An arginine in the middle of a helix is the landmark of this site on magnesium-dependent phosphatase-1 from Aeropyrum. Other basic residues and a pair of valines share its helix, and a tryptophan and a histidine lie in the preceding loop. The binder is a helical minibinder of 83 residues. All structures here are computed, and the effect of each edit is inferred from prediction, not measured.

Target sequence: MKRDWLLLLDLDGTLWDHLDVSSLKPPFTRVSHNAIVDSGGVEVRLYGYMVALALWARRSGAVVSSFSWNVPFKALEALRVLGASHIFHYHVIEPHPWKGRMLTKLLRVLRVERRLYLTPGRIVYFDDREIHLDDIRESVGEVNYVKSHVDCGGLEECTRLVQSLLRMDAAG

Starting binder: MTLDEALDEMEKLVKDDPEAKRQFLKLASEFEDLFYGNGGKEPLSPEEKVAEGRKIADRMLDYVKDPEKLKKIVDEFAEEVLK

Predicted starting complex, target first:
């Protein structure tokens, strides 16, 4: 399949309900189809519609990447135990807030590995917080930001929003 | 030549081979992390950064089409760092 856009998903507060998995203590244990607990019983629960959105995006020509300011081994273990690692082509998880630099590095990976050259208008970025937008703008340019669970709140609504954002850029 | 410009020029030289691409990307990330200031790390002098950067770049040589051009890019970038 030829891919022509990029979906970036934050983890804390976007893919799952917990706001800071780096504060939790592995090992994680699965307690239901969409939830795990850390060693102290603290629960992390997936937003099912965000998982469905990522799967839709893959079928619709996206490269899908996690995109998180987090402790990599903890976030990666949580994804693995939840059974959600496979919805992503790449994992971009770094223990610092500089998401502009993170995106610059991922775009180089896409150019080198896939011959994929994306303008900022082909990038859709879900995050529950707006705090990284200035850094991304300065480093890469204006991406399509979606405030998780606010700008859209379910699979159909989020799919329509993403399609609208990409069609406006593609029509230019 | 900025750090981003140097890395962009280096990536144009990568061999069209999956292993070379993986190794280059790993080394490029290490090179970038070295010169991009990270909070909490003990600072290296510009001379120390250039020395470490050259070690990383030497490891790239097996993965690029034109090792001499890669060396020239690194030399030009190093001159900028040491100004």
């Amino acid at each position: 399949m030829k891919r022509d856009w990029l979906l970036l998903l934050d983890l804390d507060g976007t893919l799952w309900d917990h706001l800071d998995v780096s504060s939790l203590k592995p090992p994680f244990t699965r307690v239901s189809h969409n939830a795990i607990v850390d060693s102290g019983g603290v629960e992390v629960r997936l937003y099912g519609y965000m998982v469905a959105l990522a799967l839709w995006a893959r079928r619709s020509g996206a490269v899908v990447s996690s995109f998180s300011w987090n402790v990599p081994f903890k976030a990666l273990e949580a994804l693995r135990v939840l059974g959600a690692s496979h919805i992503f082509h790449y994992h971009v998880i770094e223990p610092h807030p500089w998401k502009g630099r993170m995106l610059t590095k991922l775009l180089r990976v896409l150019r080198v590995e896939r011959r994929l050259y994306l303008t900022p208008g082909r990038i859709v970025y879900f995050d529950d917080r707006e705090i990284h937008l200035d850094d991304i703008r300065e480093s890469v340019g204006e991406v399509n930001y979606v405030k998780s669970h606010v700008d859209c709140g379910g699979l159909e609504e989020c799919t329509r929003l993403v399609q609208s954002l990409l069609r406006m850029d593609a029509a230019g | 030549m900025t750090l981003d410009e140097a890395l962009d020029e280096m990536e144009k030289l990568v061999k069209d081979d999956p292993e070379a691409k993986r190794q280059f990307l790993k080394l490029a990330s290490e090179f970038e992390d070295l010169f991009y200031g990270n909070g909490g790390k003990e600072p290296l002098s510009p001379e120390e950064k250039v020395a470490e950067g050259r070690k990383i770049a030497d490891r790239m040589l097996d993965y690029v089409k034109d090792p001499e051009k890669l060396k020239k890019i690194v030399d030009e970038f190093a001159e900028e760092v040491l100004k």

That arginine is the target's R108. Binder helix 1 lays L7 against it and pairs D8 and E11 with both it and the target's R111, while D16 in the following loop pairs with the target's R115. From binder helix 2, K21 and L25 cover the region around the target's V112, the acids E32 and D33 meet basic residues, and Y36 reaches the target's W98. This design is the current lead at the outset, and each mutant is made from the current lead and compared with it.

V14A trims a valine in the loop after binder helix 1, where it only grazes the target's V112. The edit is predicted to weaken binding greatly, and the mutant cannot be placed reliably on the target. So marginal a contact hardly explains the loss, though the valine may support the binder's own loop.

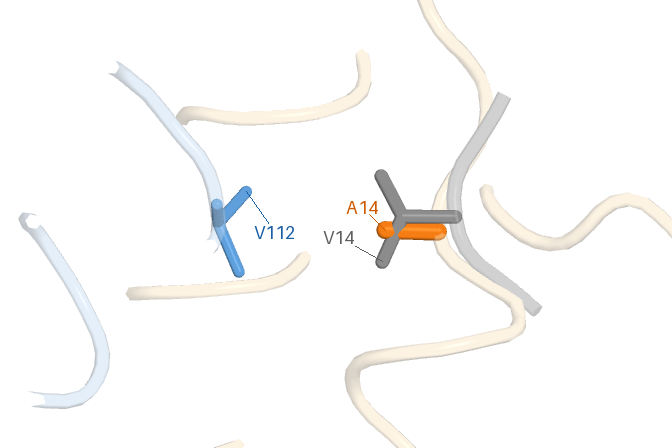
V14A beside the target's V112, with the old side chain in gray, the new one in orange and the target residue in blue. Here and below, any dashes link polar atoms that lie close in one sampled model; the text counts only contacts that most of the models share.

R22W replaces an arginine of binder helix 2 that just reaches the target's E113. Predicted binding is far weaker, and no dependable complex emerges. Losing a positive charge near that glutamate could matter, as could the bulk of the indole, but the contacts do not decide between them.

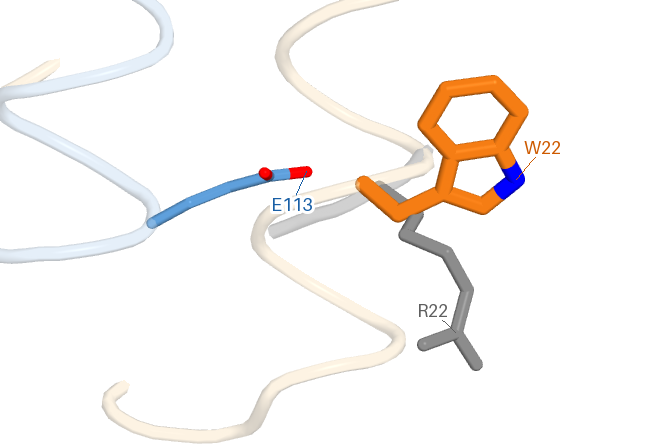
R22W laid onto the earlier design's pose, near the target's E113.

On binder helix 1, E11 lies against the target's R108 and forms salt bridges with R108 and R111. The edit E11Y is expected to weaken binding severely. The mutant's position is uncertain, but a neutral phenol is probably a poor substitute for a carboxylate shared between arginines.

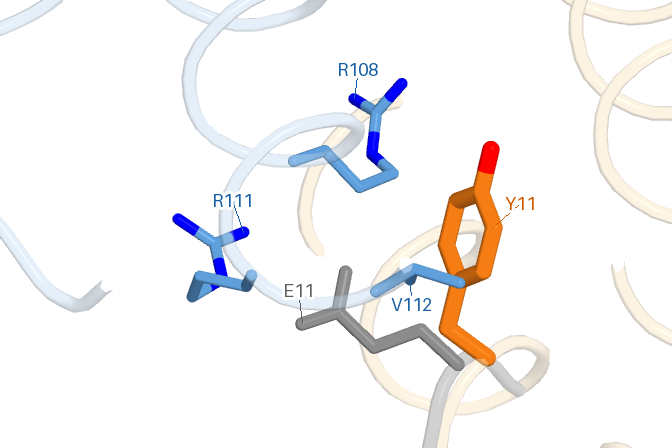
E11Y with the target's R108, R111 and V112.

L25F enlarges a leucine of binder helix 2 that nestles among the target's R108, V109, V112 and E113. Computed binding weakens sharply, with no trustworthy arrangement of the chains. Phenylalanine is also hydrophobic, so the likely difficulty is shape: a broad, rigid ring may not fit where leucine does.

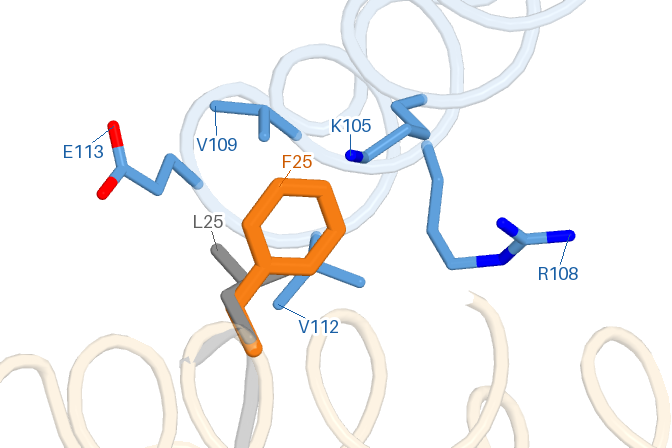
L25F overlaid on the earlier design's pose, among the target's K105, R108, V109, V112 and E113.

K21R exchanges one base for another on binder helix 2. The lysine rests on the target's V112 and donates a hydrogen bond to its backbone, close to the like charge of the target's R115. This edit is predicted to weaken binding greatly. Arginine makes the same contacts, so they do not account for the result; its larger charged group may be harder to accommodate beside R115.

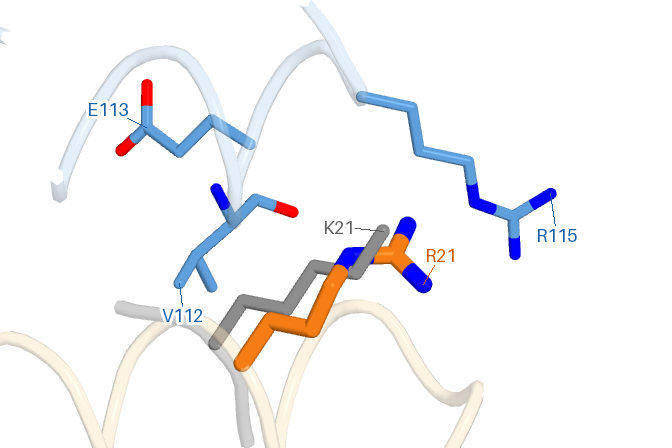
K21R with the target's V112, E113 and R115.

N38Y changes an asparagine that leans on the target's W98 from the loop after binder helix 2. It is predicted to strengthen binding, and the mutant becomes the current lead. The tyrosine keeps the W98 contact, extends across the target's H96 and R101, and hydrogen bonds to R101. A phenol plausibly suits this corner because its ring can lie against flat side chains while its hydroxyl offers a polar partner.

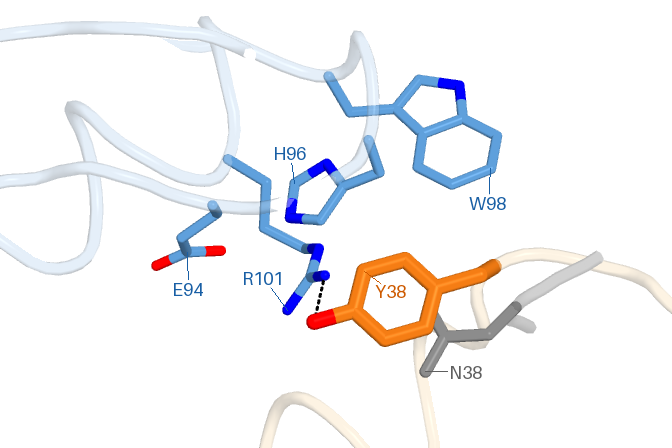
N38Y with the target's E94, H96, W98 and R101.

With Y38 carried forward, L25I rearranges the binder leucine that touches the target's R108, V109, V112 and E113. Modelled binding weakens. Isoleucine retains V109, V112 and E113 but no longer reaches R108. The isomers are equal in size, which suggests that branching nearer the backbone leaves part of this surface uncovered.

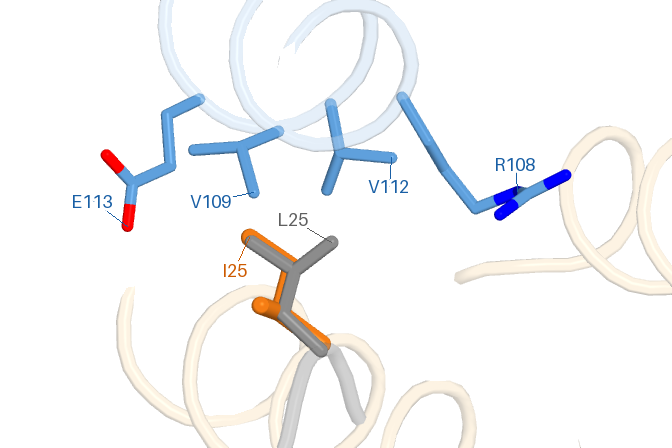
L25I among the target's R108, V109, V112 and E113.

G39L adds a side chain to the binder's loop glycine next to Y38, a residue in only glancing contact with the target's W98. The prediction is much weaker binding, without a well-defined complex. Glycine allows backbone angles that are costly for leucine, and the loop may need them to present Y38.

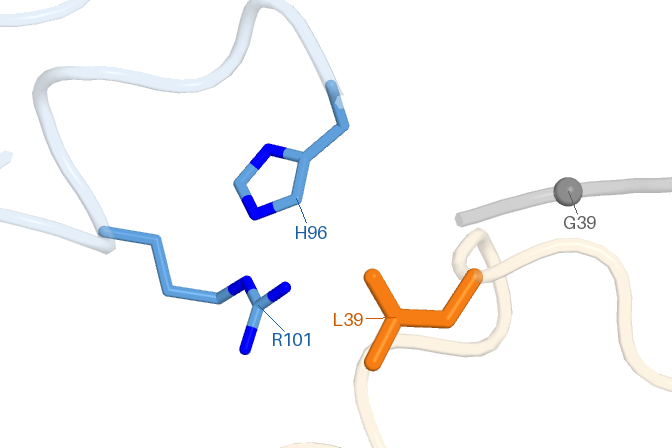
G39L laid onto the earlier design's pose, with the target's H96 and R101.

K21Y puts a ring in place of the binder lysine that lies on the target's V112 and bonds to its backbone. It is expected to weaken binding drastically, and where the mutant would sit is unclear. Tyrosine probably cannot follow the path by which a flexible lysine crosses the valine and reaches its carbonyl.

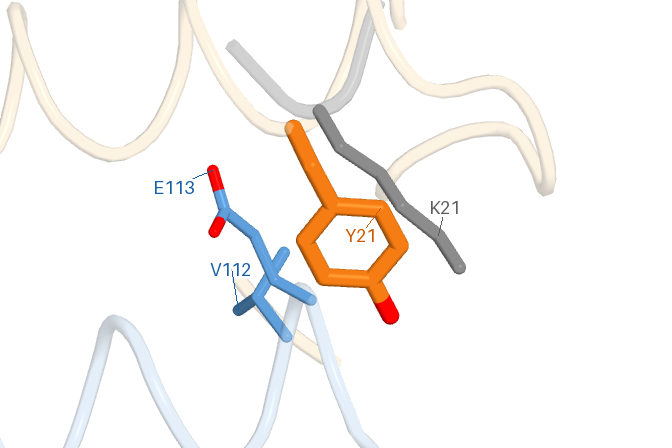
K21Y superposed on the earlier design's pose, beside the target's V112 and E113.

L25D brings an acid to the binder position surrounded by the target's R108, V109, V112 and E113. Binding is computed to be far weaker, and no reliable placement is found. Although an arginine is nearby, aspartate would presumably give up nonpolar contact with the valines and bring a like charge toward E113.

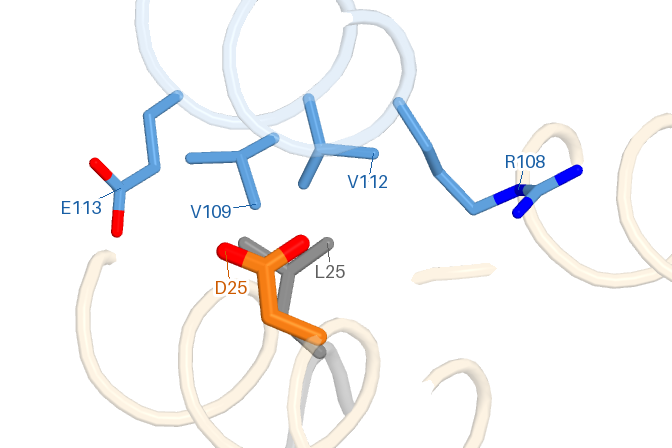
L25D overlaid on the earlier design's pose, among the target's R108, V109, V112 and E113.

In the current lead, the binder's E11 touches the target's R108 and V112 and pairs with R108 and R111. E11L, which makes it nonpolar, is predicted to weaken binding greatly. Leucine preserves the packing but forms no salt bridges. Elsewhere, the binder's D16 loses the target's R115, and the binder's L25 and E32 stop resting on the target's R108 and R101, respectively. The binder's D4 picks up R108, while its D33 comes near the like charge of the target's E94. Taken with E11Y, this suggests that position 11 needs its charge.

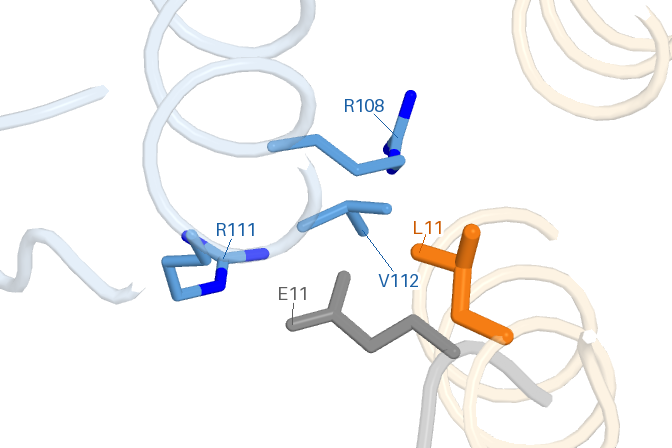
E11L with the target's R108, R111 and V112.

D58E lengthens an acid on binder helix 3 that has no lasting contact with the target. Predicted binding strengthens, and this mutant, N38Y+D58E, takes over as the current lead. The glutamate has no regular target partner either, so contacts do not explain the gain. Glutamate favors helices more than aspartate does and may steady the binder's fold.

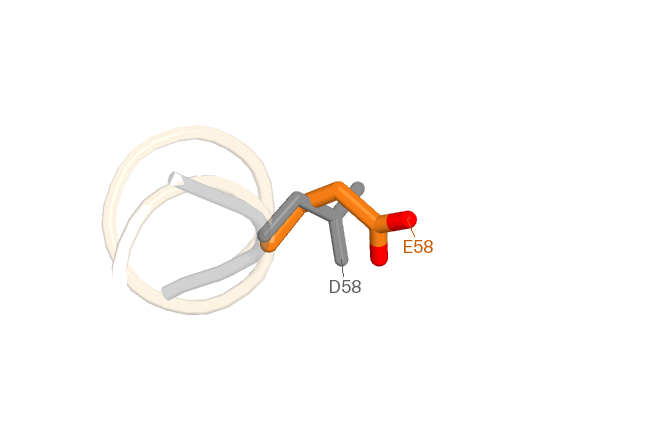
D58E, with no target residue close enough to be drawn.

S29D alters a serine of binder helix 2, which hydrogen bonds to the target's K105 in the starting design but only brushes it in the current lead. The edit is modelled to weaken binding severely. Aspartate also just skims K105, forming no salt bridge, while the binder's D8 loses its bridge to the target's R108 and its Y36 leaves the target's W98. The added acid may shift the binder without gaining a partner of its own.

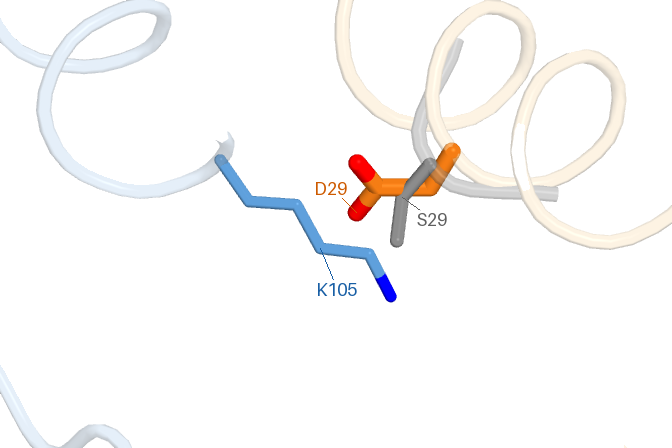
S29D beside the target's K105.

L25I is now made on N38Y+D58E, where the binder's leucine still contacts the target's R108, V109, V112 and E113. Here it is predicted to weaken binding greatly. Isoleucine again misses R108. In addition, the binder's E32 no longer lies against the target's R101, and its Y36 trades contact with the target's W98 for a hydrogen bond to R101. A small change of shape thus appears to be felt along helix 2.

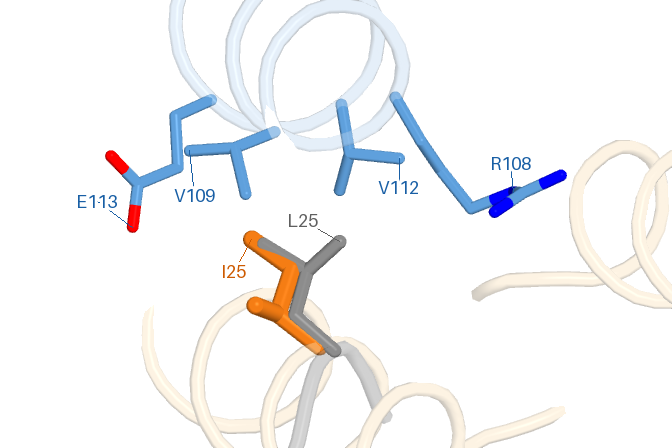
L25I with the target's R108, V109, V112 and E113.

E32Y replaces a glutamate of binder helix 2 that lies along the target's R101 and K105 and forms salt bridges with R101 and R108. Much weaker binding is expected, and the complex is too uncertain to describe. The ring presumably cannot replace an acid that offsets these clustered positive charges.

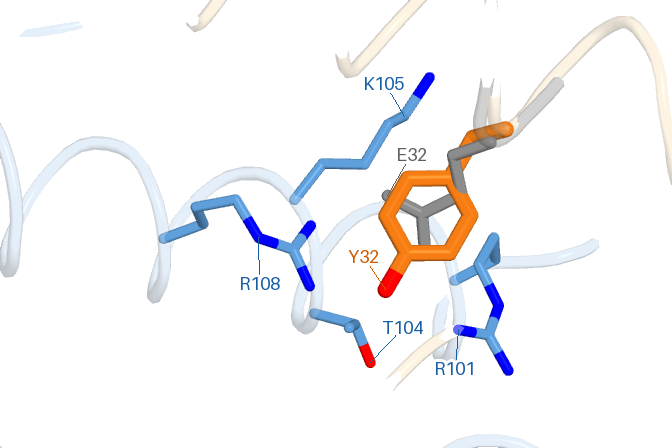
E32Y laid onto the earlier design's pose, with the target's R101, T104, K105 and R108.

L61K introduces a charge on binder helix 3, at a leucine with no persistent target contact. Computed binding weakens. The lysine finds no steady partner on the target, but the binder's E32 and Y36 lose their packing against the target's R101 and W98, respectively. The effect is probably indirect, perhaps through the way helix 3 supports helix 2.

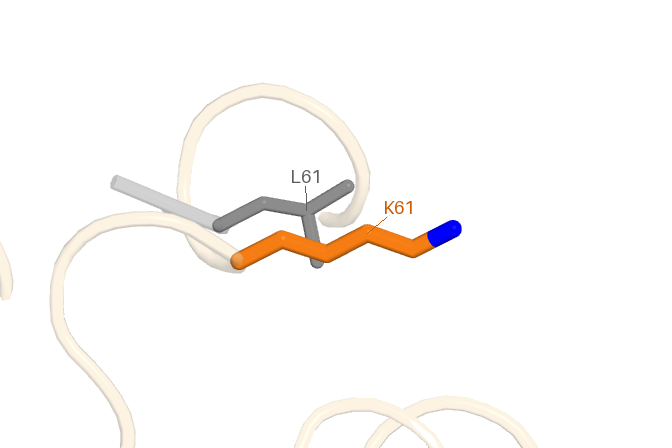
L61K, with no target residue near enough to be shown.

D8E extends the aspartate of binder helix 1 that pairs with the target's R108 and R111. Predicted binding is essentially unchanged, and the current lead keeps D8. The glutamate loses these salt bridges and only grazes R111, while the binder's E11 stops resting on R108. The bridges from position 8 may therefore contribute little, possibly because E11 still pairs with the same arginines.

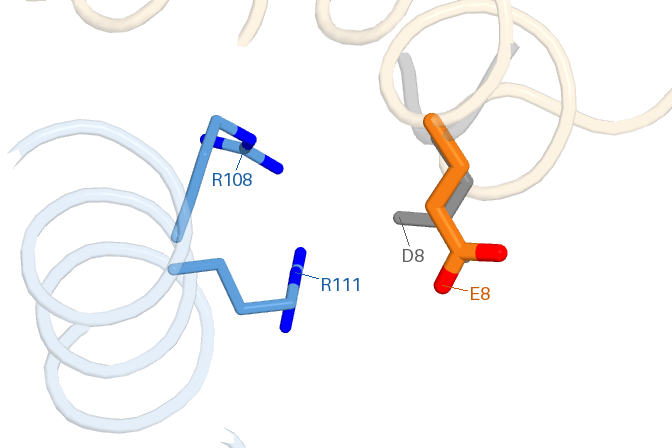
D8E with the target's R108 and R111.

D33R reverses the charge of an aspartate on binder helix 2 that forms a salt bridge with the target's K105. The edit is predicted to weaken binding sharply, leaving no credible model of the complex. The simplest reading is that attraction to this basic stretch turns into repulsion.

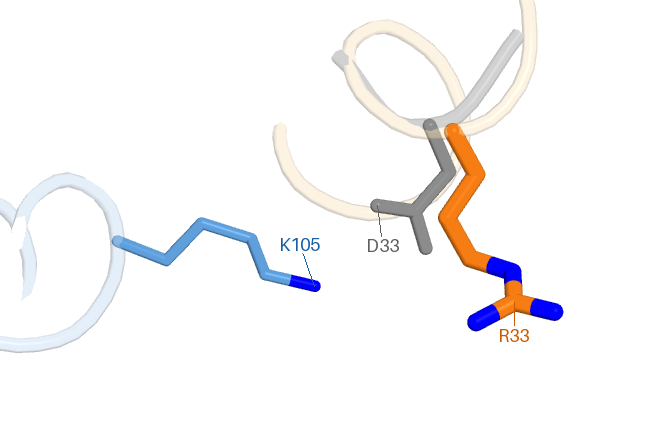
D33R overlaid on the earlier design's pose, beside the target's K105.

The best design overall is N38Y+D58E. Its interface is modelled with confidence, and it is predicted to bind far more strongly than the starting design.

Final binder: MTLDEALDEMEKLVKDDPEAKRQFLKLASEFEDLFYGYGGKEPLSPEEKVAEGRKIAERMLDYVKDPEKLKKIVDEFAEEVLK

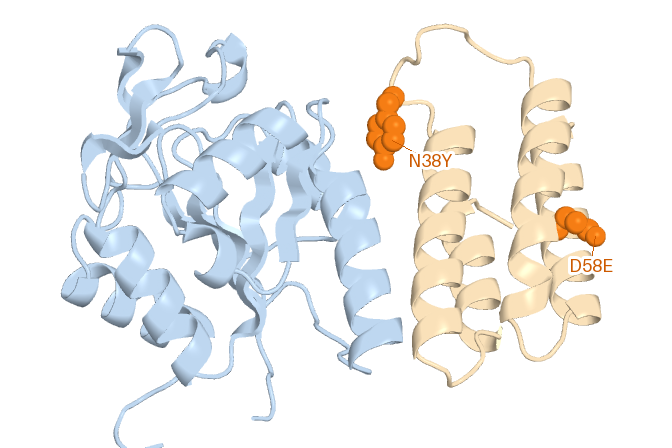
The whole final complex, with the target in pale blue, the binder in pale orange and the side chains that differ from the start as orange spheres.

The predictions favor a binder that meets this target's basic helix with well-placed acids. The binder's E11 pairs with the target's R108 and R111, E32 with the target's R101 and R108, and D33 with the target's K105. The binder's D4 and D16 add bridges, untested by any edit, to the target's R101 and R115, and position 8 accepts either acid. Extra negative charge is not enough in itself, as S29D indicates.

Around the target's valines, the predictions favor exact shapes: leucine at binder position 25, over isoleucine, phenylalanine or aspartate, and lysine at 21, over arginine or tyrosine. At the other end, they favor tyrosine at binder position 38, alongside Y36, to cover the target's H96, W98 and R101. Residues with little or no target contact also count, with V14, R22, G39, E58 and L61 of the binder each preferred to the alternative tried. For strong predicted binding, the changes to avoid are neutralizing or reversing the central acids, reshaping the side chains that meet the target's V112, and adding bulk at the binder's loop glycine.